The target was a prolyl 4-hydroxylase alpha subunit Fe(2+) 2OG dioxygenase domain-containing protein: MPANVKTRVLFHSRRLNIYLVRYPEGHKVGPHVDMVSEGRLYKLNWVLAKPKAGGEFICDKNIFNLFGRLYLFRPDLYQHRVSKIERGNRWLLSFALTSGLHNSSRTVS

The starting binder was this nanobody, numbered sequentially along its chain: QLQLVESGGGLVQAGGSMRLSCAASRNVNFLLRGWHRQAPGKQRELVAKIIQGGTYYADSVKGRFTISRDNTKNTVYLQMNSLKVEDTAVYYCAAATASSLRSYWGQGTQVTVSS

Predicted starting complex, target first:
């Protein structure tokens, strides 16, 4: 199962990482929240190819979500998961952005 | 399931050296391994990370700290040289797996640098 996931890092920097991922049939991602060190974590995910069945992204709150194909969310704040892929493969282009690393969070309430 | 365990922290005099270790409980493909720290009264900050094709360091530690890994032991290291009182913090290791892009964090190890 883990050996069948293909992941390529297309770009990496201090603040932005871009991943291309192929998830095979049978794969799932359980409910979780991603911890961050400082600032905020945003993910913009572009589902380049949906599986024939399953593999649905489920998140408590999205900034936006266009039919599960292009969605932006705060993985550091909201629980999210991907249901089991029942048939086919899921191809994902993921943009992970961290912000606020230079700014202190001193005045927000 | 997957657990990260830090070790190697403690008390050290300024100007000294220390090596932190982070052992992973499972042999999985890691996309990202890193070290973060949280000083008293401050937010947790990235110290160093190792990712496919490169390493990155915070400006405050560049030239003094070195991240490395030993894949045969599922362990990542942080070599800290020329330590300063300002480096006093709880140090956390972090990882993301290739299979889920999910983040995992250790429980932390205290590093105290005395003048």
């Amino acid at each position: 199962m883990p050996a069948n996931v293909k992941t390529r890092v297309l770009f990496h920097s201090r603040r932005l990482n871009i991943y291309l991922v192929r998830y095979p049939e049978g794969h799932k991602v359980g409910p979780h929240v991603d911890m961050v060190s400082e600032g905020r974590l945003y993910k913009l995910n572009w589902v380049l190819a949906k599986p024939k069945a399953g593999g649905e992204f489920i998140c408590d709150k999205n900034i936006f979500n266009l039919f599960g194909r292009l969605y932006l969310f705060r993985p550091d704040l909201y629980q999210h998961r991907v249901s089991k892929i029942e048939r086919g493969n899921r191809w994902l282009l993921s943009f992970a952005l961290t912000s606020g690393l230079h700014n202190s969070s001193r005045t927000v309430s | 399931q997957l657990q990260l365990v830090e070790s190697g922290g403690g008390l050290v005099q300024a100007g000294g050296s220390m090596r932190l270790s982070c052992a992973a409980s499972r042999n999985v493909n890691f996309l990202l391994r890193g070290w973060h720290r949280q000083a008293p009264g401050k937010q947790r900050e990235l110290v160093a990370k190792i990712i496919q094709g490169g390493t990155y360091y915070a400006d405050s530690v560049k030239g003094r700290f070195t991240i490395s890994r030993d894949n045969t032991k599922n362990t990542v290291y942080l070599q800290m040289n020329s330590l300063k009182v300002e480096d006093t913090a709880v140090y956390y290791c972090a990882a993301a797996t290739a299979s889920s892009l999910r983040s995992y964090w250790g429980q932390g190890t205290q590093v105290t640098v005395s003048s």

All structures and all gains or losses in binding were computed, and none was checked by experiment.

The first design carried Q52M, G54K, Y56S and Y57F, and under these replacements the interface was predicted to become far weaker. All four lay in the binder's CDR2 loop, where Q52 had hydrogen-bonded to the backbone of the target's V9, and Y56 to the target's H12. The variant could not be placed reliably on the target, so the loss of those bonds was only a possible cause. The starting nanobody remained the working design.

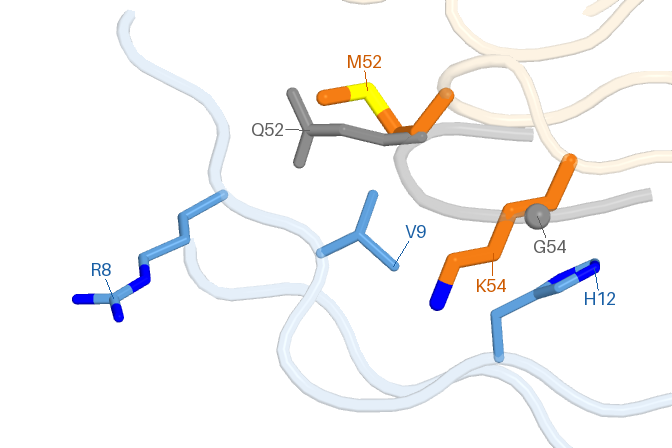
Q52M and G54K near the target's R8, V9 and H12, with old side chains in gray, new ones in orange and target residues in blue. In every panel, a dashed line is a polar contact in that particular model; the discussion ignores those that don't recur across predictions.

Introducing L32E and S99D into the binder increased its predicted affinity, and this became the working design. In CDR1, L32 had made no lasting contact, and the glutamate only grazed the target's H12. In CDR3, D99 lay against target V5 and made a backbone hydrogen bond to target H27, just as serine had. The binder shifted and lost contacts with target V9, so the contacts offered no clear reason for the gain.

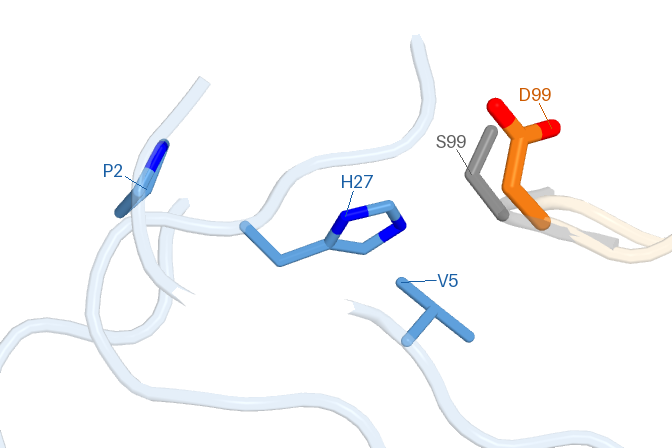
S99D beside the target's P2, V5 and H27.

Following A98I and S103L, both in CDR3, the modelled complex showed greatly impaired binding. Position 98 kept its contacts with the target's T7. Leucine at 103 kept the backbone bond to target D34 but lacked the hydroxyl that had also bonded to that acid, and binder L101 slipped off target V21. The missing hydroxyl may have mattered, although neither replacement was tested alone. Both were dropped.

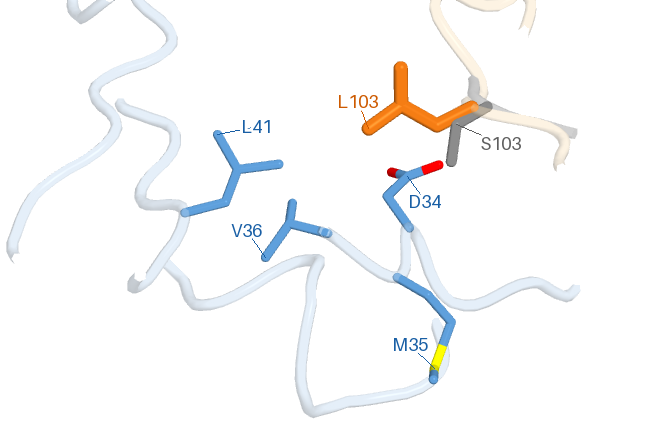
S103L with target residues D34, M35, V36 and L41.

For Q52G and A96I, predicted affinity was improved, and both joined the working design. Q52 had by then only brushed the target's V9, and the glycine brushed target H12 instead, while I96 came lightly against target Y19. Elsewhere, binder L31 met target T7, binder E32 hydrogen-bonded to target N17, and binder K49 to the backbone of target S13. Removing the glutamine side chain perhaps let the neighbouring residues settle closer.

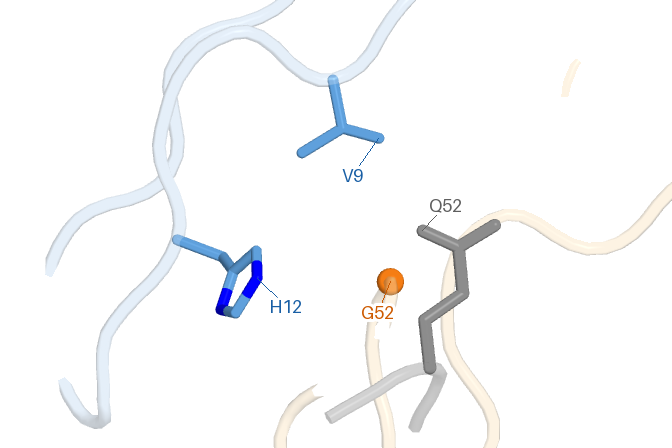
Q52G next to the target's V9 and H12.

Under Y57A and S100I, the interface was expected to become much weaker, so the working design stood. Position 57 gained a backbone bond to the target's R14, and isoleucine rested on target V29 as serine had. Target R14 formed a salt bridge with binder D59 but also came near the like charge of binder K62, and binder L101 lost target V21. These mixed changes did not readily explain so large a drop.

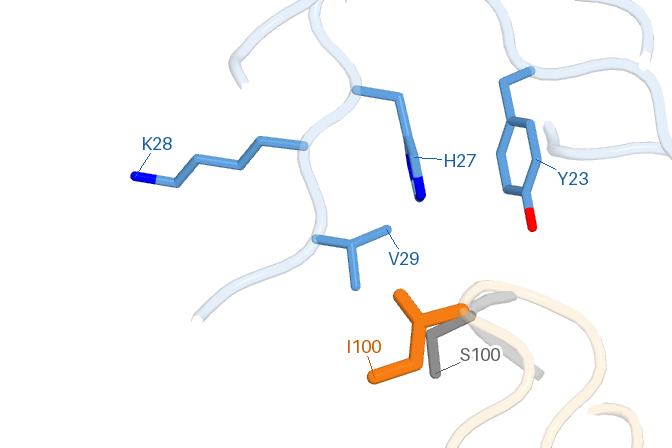
S100I among the target's Y23, H27, K28 and V29.

Introducing L31V, Y57F, D99S and R102Q raised the binder's computed affinity, and all four were carried forward. The shorter V31 touched the target's V9 and Y19, where leucine had touched T7 and Y19, and F57 turned a glancing contact with target R14 into a backbone hydrogen bond. Position 99 returned to serine with its contacts intact, and Q102 took over arginine's place on target H32. A better fit at 31 or 57 was plausible, but the credit belonged to the set.

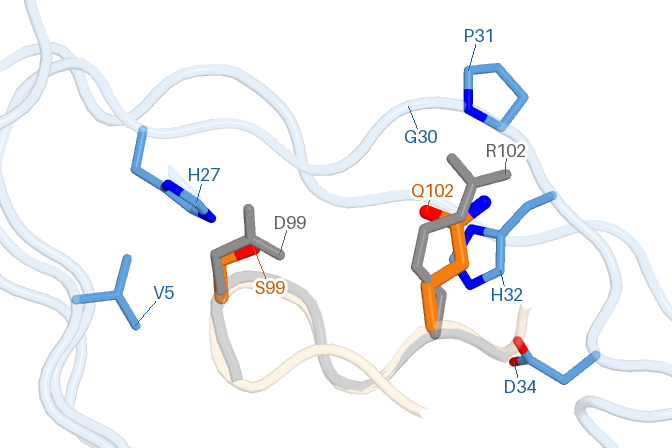
D99S and R102Q with target residues including V5, H27, H32 and D34.

Following Y56S and S100W, predicted binding was severely impaired, and neither was kept. Y56 had stretched across the target's H12, S13 and R14, hydrogen-bonding to both the backbone and the side chain of H12. Serine, presumably too short, held none of this. W100 stayed on target V29 and added a bond to the backbone of target K28, which apparently could not compensate.

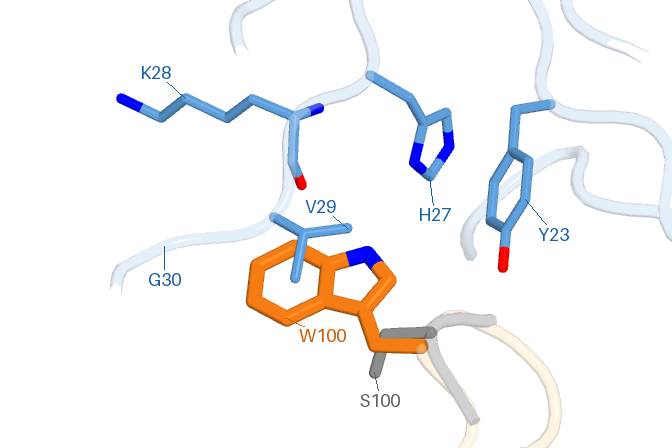
S100W beside the target's Y23 and H27 through G30.

With Y56F, S99D, S100K and S103W, computed affinity was heavily compromised, leaving the working design as it was. F56 still lay on the target's H12 and S13 but made no hydrogen bonds there, and W103 lost serine's side-chain bond to target D34. Positions 99 and 100 kept their contacts. This suggested that the hydroxyls at 56 and 103 supplied something that aromatic bulk could not.

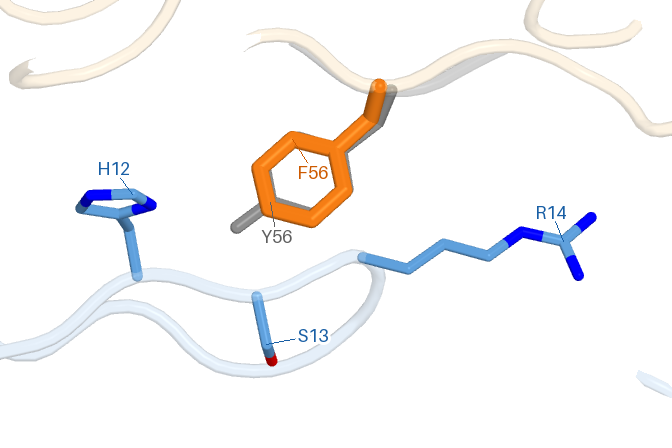
Y56F against the target's H12, S13 and R14.

Under I51E and S99V, the modelled interface became far weaker, and the pair was set aside. I51 had nestled among the target's V9, H12, N17 and Y19, whereas glutamate reached only H12, albeit with a hydrogen bond. Binder K49 also let go of target R14. Since V99 reproduced serine's contacts, the likelier cause was a charge placed against a partly hydrophobic patch of the target's strands.

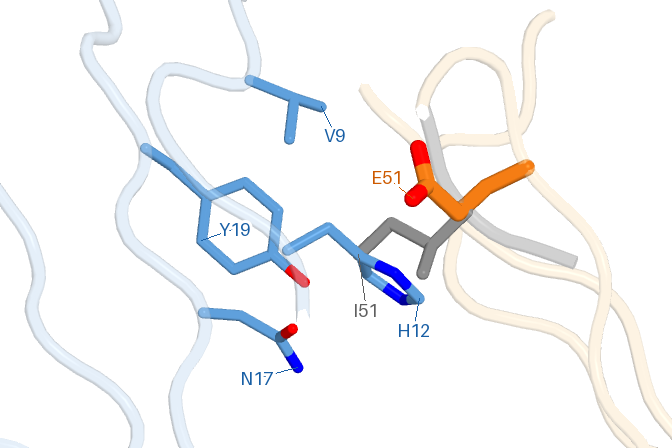
I51E with target residues V9, H12, N17 and Y19.

Introducing G52E, Y56F, A98S and S100D sharply decreased predicted affinity, and none was retained. Glycine's backbone bond to the target's H12 disappeared, and E52 found no stable partner. F56 also left H12, lying on target S13, R14 and R106, while positions 98 and 100 kept their contacts. Binder E32 picked up a bond to target H12, but that seemed a poor exchange for CDR2's hold.

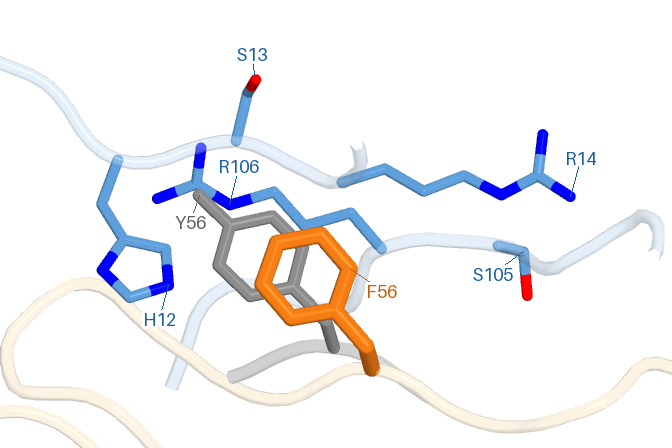
Y56F near the target's H12, S13, R14, S105 and R106.

Following S99W and L101Y, the complex was predicted to bind much less well, so the working design did not change. Leucine had rested on the target's Y19 with a backbone bond to target K43. Tyrosine gave up that bond but also reached target T7, V21 and S94, and W99 moved its backbone bond from target H27 to V5. Meanwhile the binder's framework residues H36 and R44 lost their hold on target S37 and E38. The larger rings may have won local contacts by unseating distant ones.

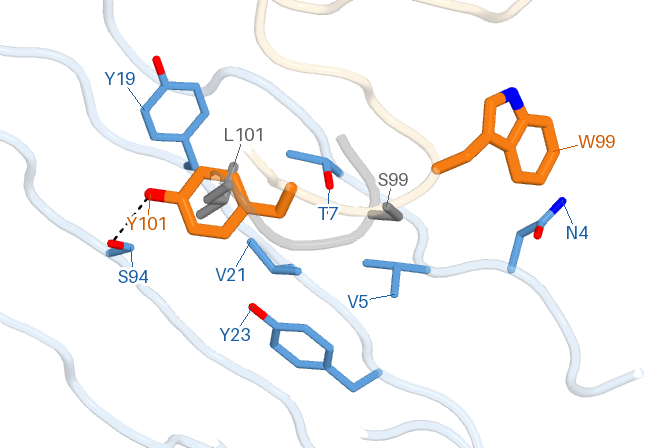
L101Y and S99W with target residues including N4, V5, T7, Y19, V21 and S94.

For G54K and I96L, expected affinity was compromised, and both were discarded. Lysine leaned on the target's H12, which glycine had only skimmed, while position 96 stayed at the edge of target Y19. Binder Y56 no longer lay against H12, and binder K62 approached the like charge of target R14. The new side chain may have competed with the tyrosine for the histidine.

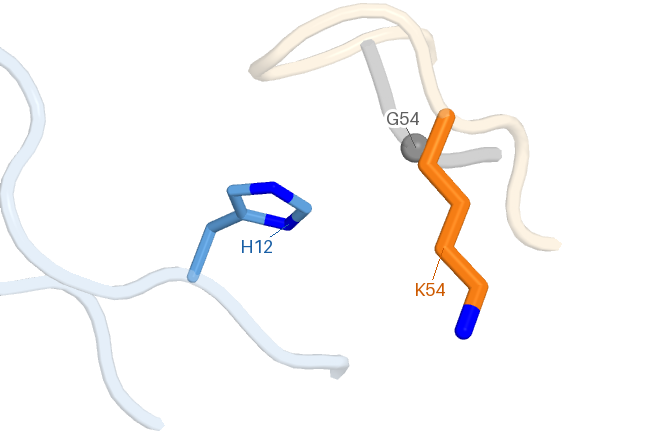
G54K beside the target's H12.

Under I51L, Y56W, F57W and A58G, the interface was computed to be far weaker, and the working design stayed. L51 kept the target's H12 and N17 but lost V9 and Y19, and W56 lost tyrosine's bonds to H12. Binder residues 55 to 58 now met the target's S104 to T107, near its C-terminus. CDR2 appeared to have traded part of its original site for a less useful one.

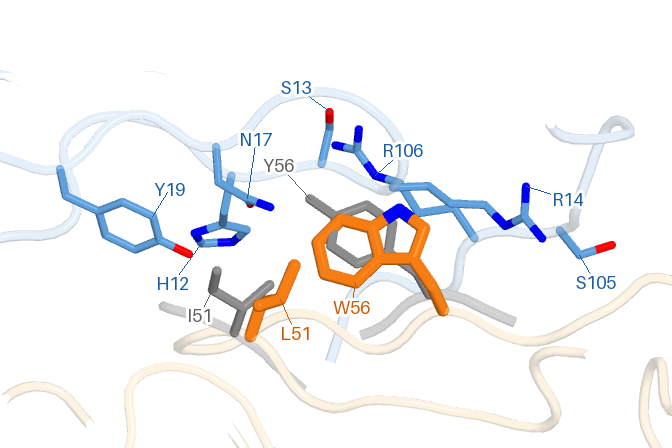
Y56W and I51L with target residues including H12, R14, N17, Y19 and R106.

Introducing G54S, F57W, A98H and L101W greatly lowered the binder's predicted affinity, and the set was dropped. F57, A98 and L101 had made backbone hydrogen bonds to the target's R14, T7 and K43 respectively. Every replacement added bulk, so crowding was conceivable, but no dependable structure of the complex emerged to show it.

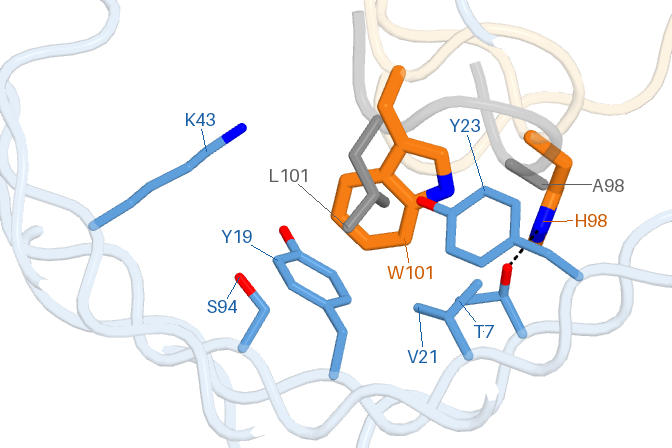
L101W and A98H near the target's T7, Y19, V21, Y23, K43 and S94.

Following V31W and S103H, computed binding was badly impaired, and neither went forward. V31 had fitted against the target's V9 and Y19, and S103 had bonded to target D34 through both backbone and side chain. Large rings may have suited neither spot, though the binder's position was too uncertain for new contacts to be read.

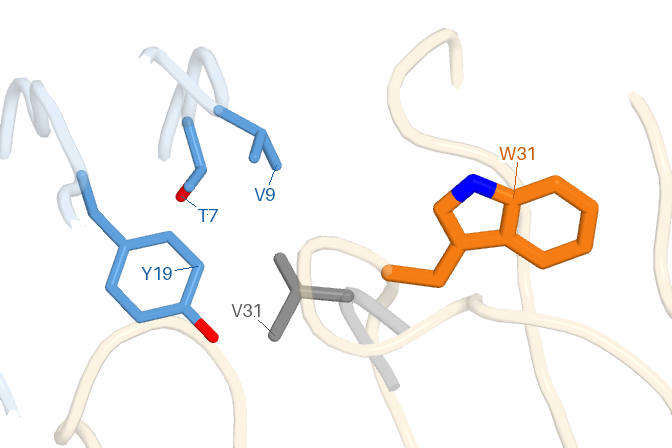
V31W with the target's T7, V9 and Y19.

With Y56S and L101I, predicted affinity was strongly compromised, and the working design held. Isoleucine preserved leucine's contacts with the target's Y19 and K43 and added V21. Serine at 56 again lost its grip on the target, and binder K49 came away from target R14. With position 101 so little disturbed, the missing tyrosine was the more probable cause.

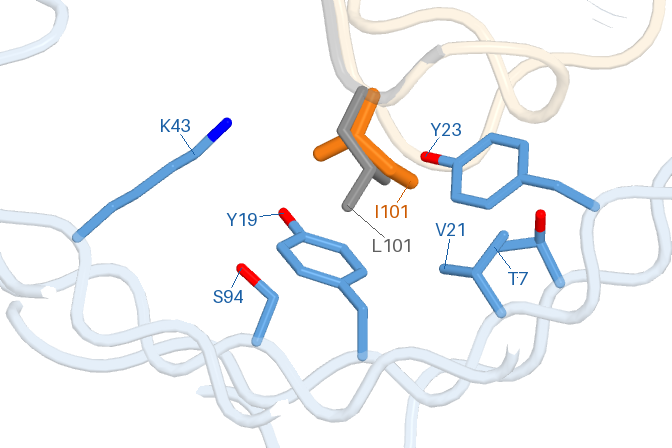
L101I among target residues including Y19, V21 and K43.

Under G54Q and Y56W, the interface was predicted to weaken, and the pair was not adopted. Q54 gained a hydrogen bond to the target's H12, but W56 retained only R14 of the tyrosine's partners, and binder K49 lost its bonds to the backbone of target S13 and R14. Reaching the histidine from position 54 did not seem to substitute for the network around Y56.

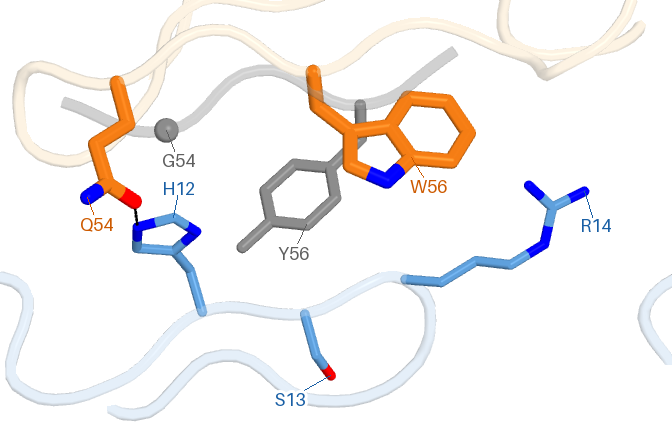
Y56W and G54Q beside the target's H12, S13 and R14.

Introducing K49N and L101D steeply reduced modelled affinity, and both were left behind. K49 had reached the backbone of the target's S13 and R14, and L101 had lain on the ring of target Y19. Asparagine was perhaps too short for the first role and aspartate too polar for the second, but the variant gave no trustworthy arrangement in which to check either idea.

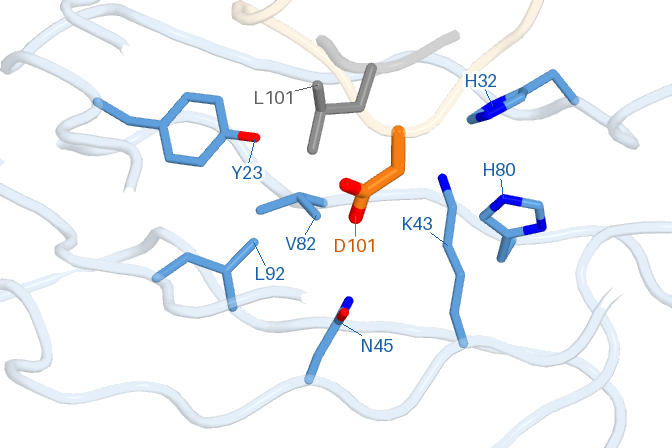
L101D with target residues including Y23, H32, K43 and N45.

Following G52D and S103Y, the complex showed impaired predicted binding, and the working design was retained. D52 touched the target's V9 but lacked glycine's backbone bond to target H12, and neighbouring binder I51 lost target V9, N17 and Y19. Y103 spread onto target V36 and L41 while giving up the side-chain bond to D34. The added contacts seemingly counted for less than those they displaced.

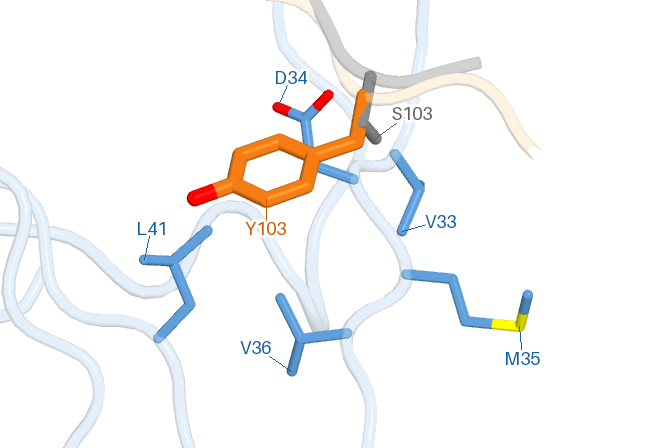
S103Y beside the target's V33 through V36 and L41.

The best design overall carried L31V, L32E, Q52G, Y57F, A96I and R102Q, and was predicted to bind far better than the starting nanobody: QLQLVESGGGLVQAGGSMRLSCAASRNVNFVERGWHRQAPGKQRELVAKIIGGGTYFADSVKGRFTISRDNTKNTVYLQMNSLKVEDTAVYYCAAITASSLQSYWGQGTQVTVSS

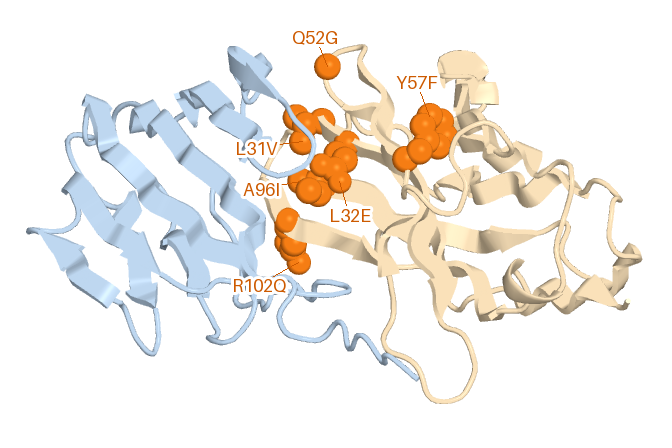
The whole final complex, with the target in pale blue, the binder in pale orange and side chains that differ from the start as orange spheres.

Because replacements always came in groups, what this target wanted at each position had to be inferred. In CDR2, the predictions favored a tyrosine at 56, whose ring and hydroxyl together engaged the target's H12 to R14; every design with serine, phenylalanine or tryptophan there fared worse. Around it they favored glycine at 52 and 54, and a long lysine at 49 to reach the target's backbone. The target's V9 and Y19 were best served by modest hydrophobic side chains, the binder's V31, I51 and L101.

Along CDR3, the predictions favored keeping the backbone bonds from positions 98, 99, 101 and 103, with small residues at 98 and 100 and a serine at 103 whose hydroxyl met the target's D34. Position 99 accommodated serine or aspartate. The binder's framework residues H36, R44 and W105, never varied, held the target's M35 to E38 loop. The things to avoid were acidic residues at 51, 52 or 101, loss of the hydroxyls at 56 and 103, and bulky side chains that added a local contact while loosening the rest of the interface.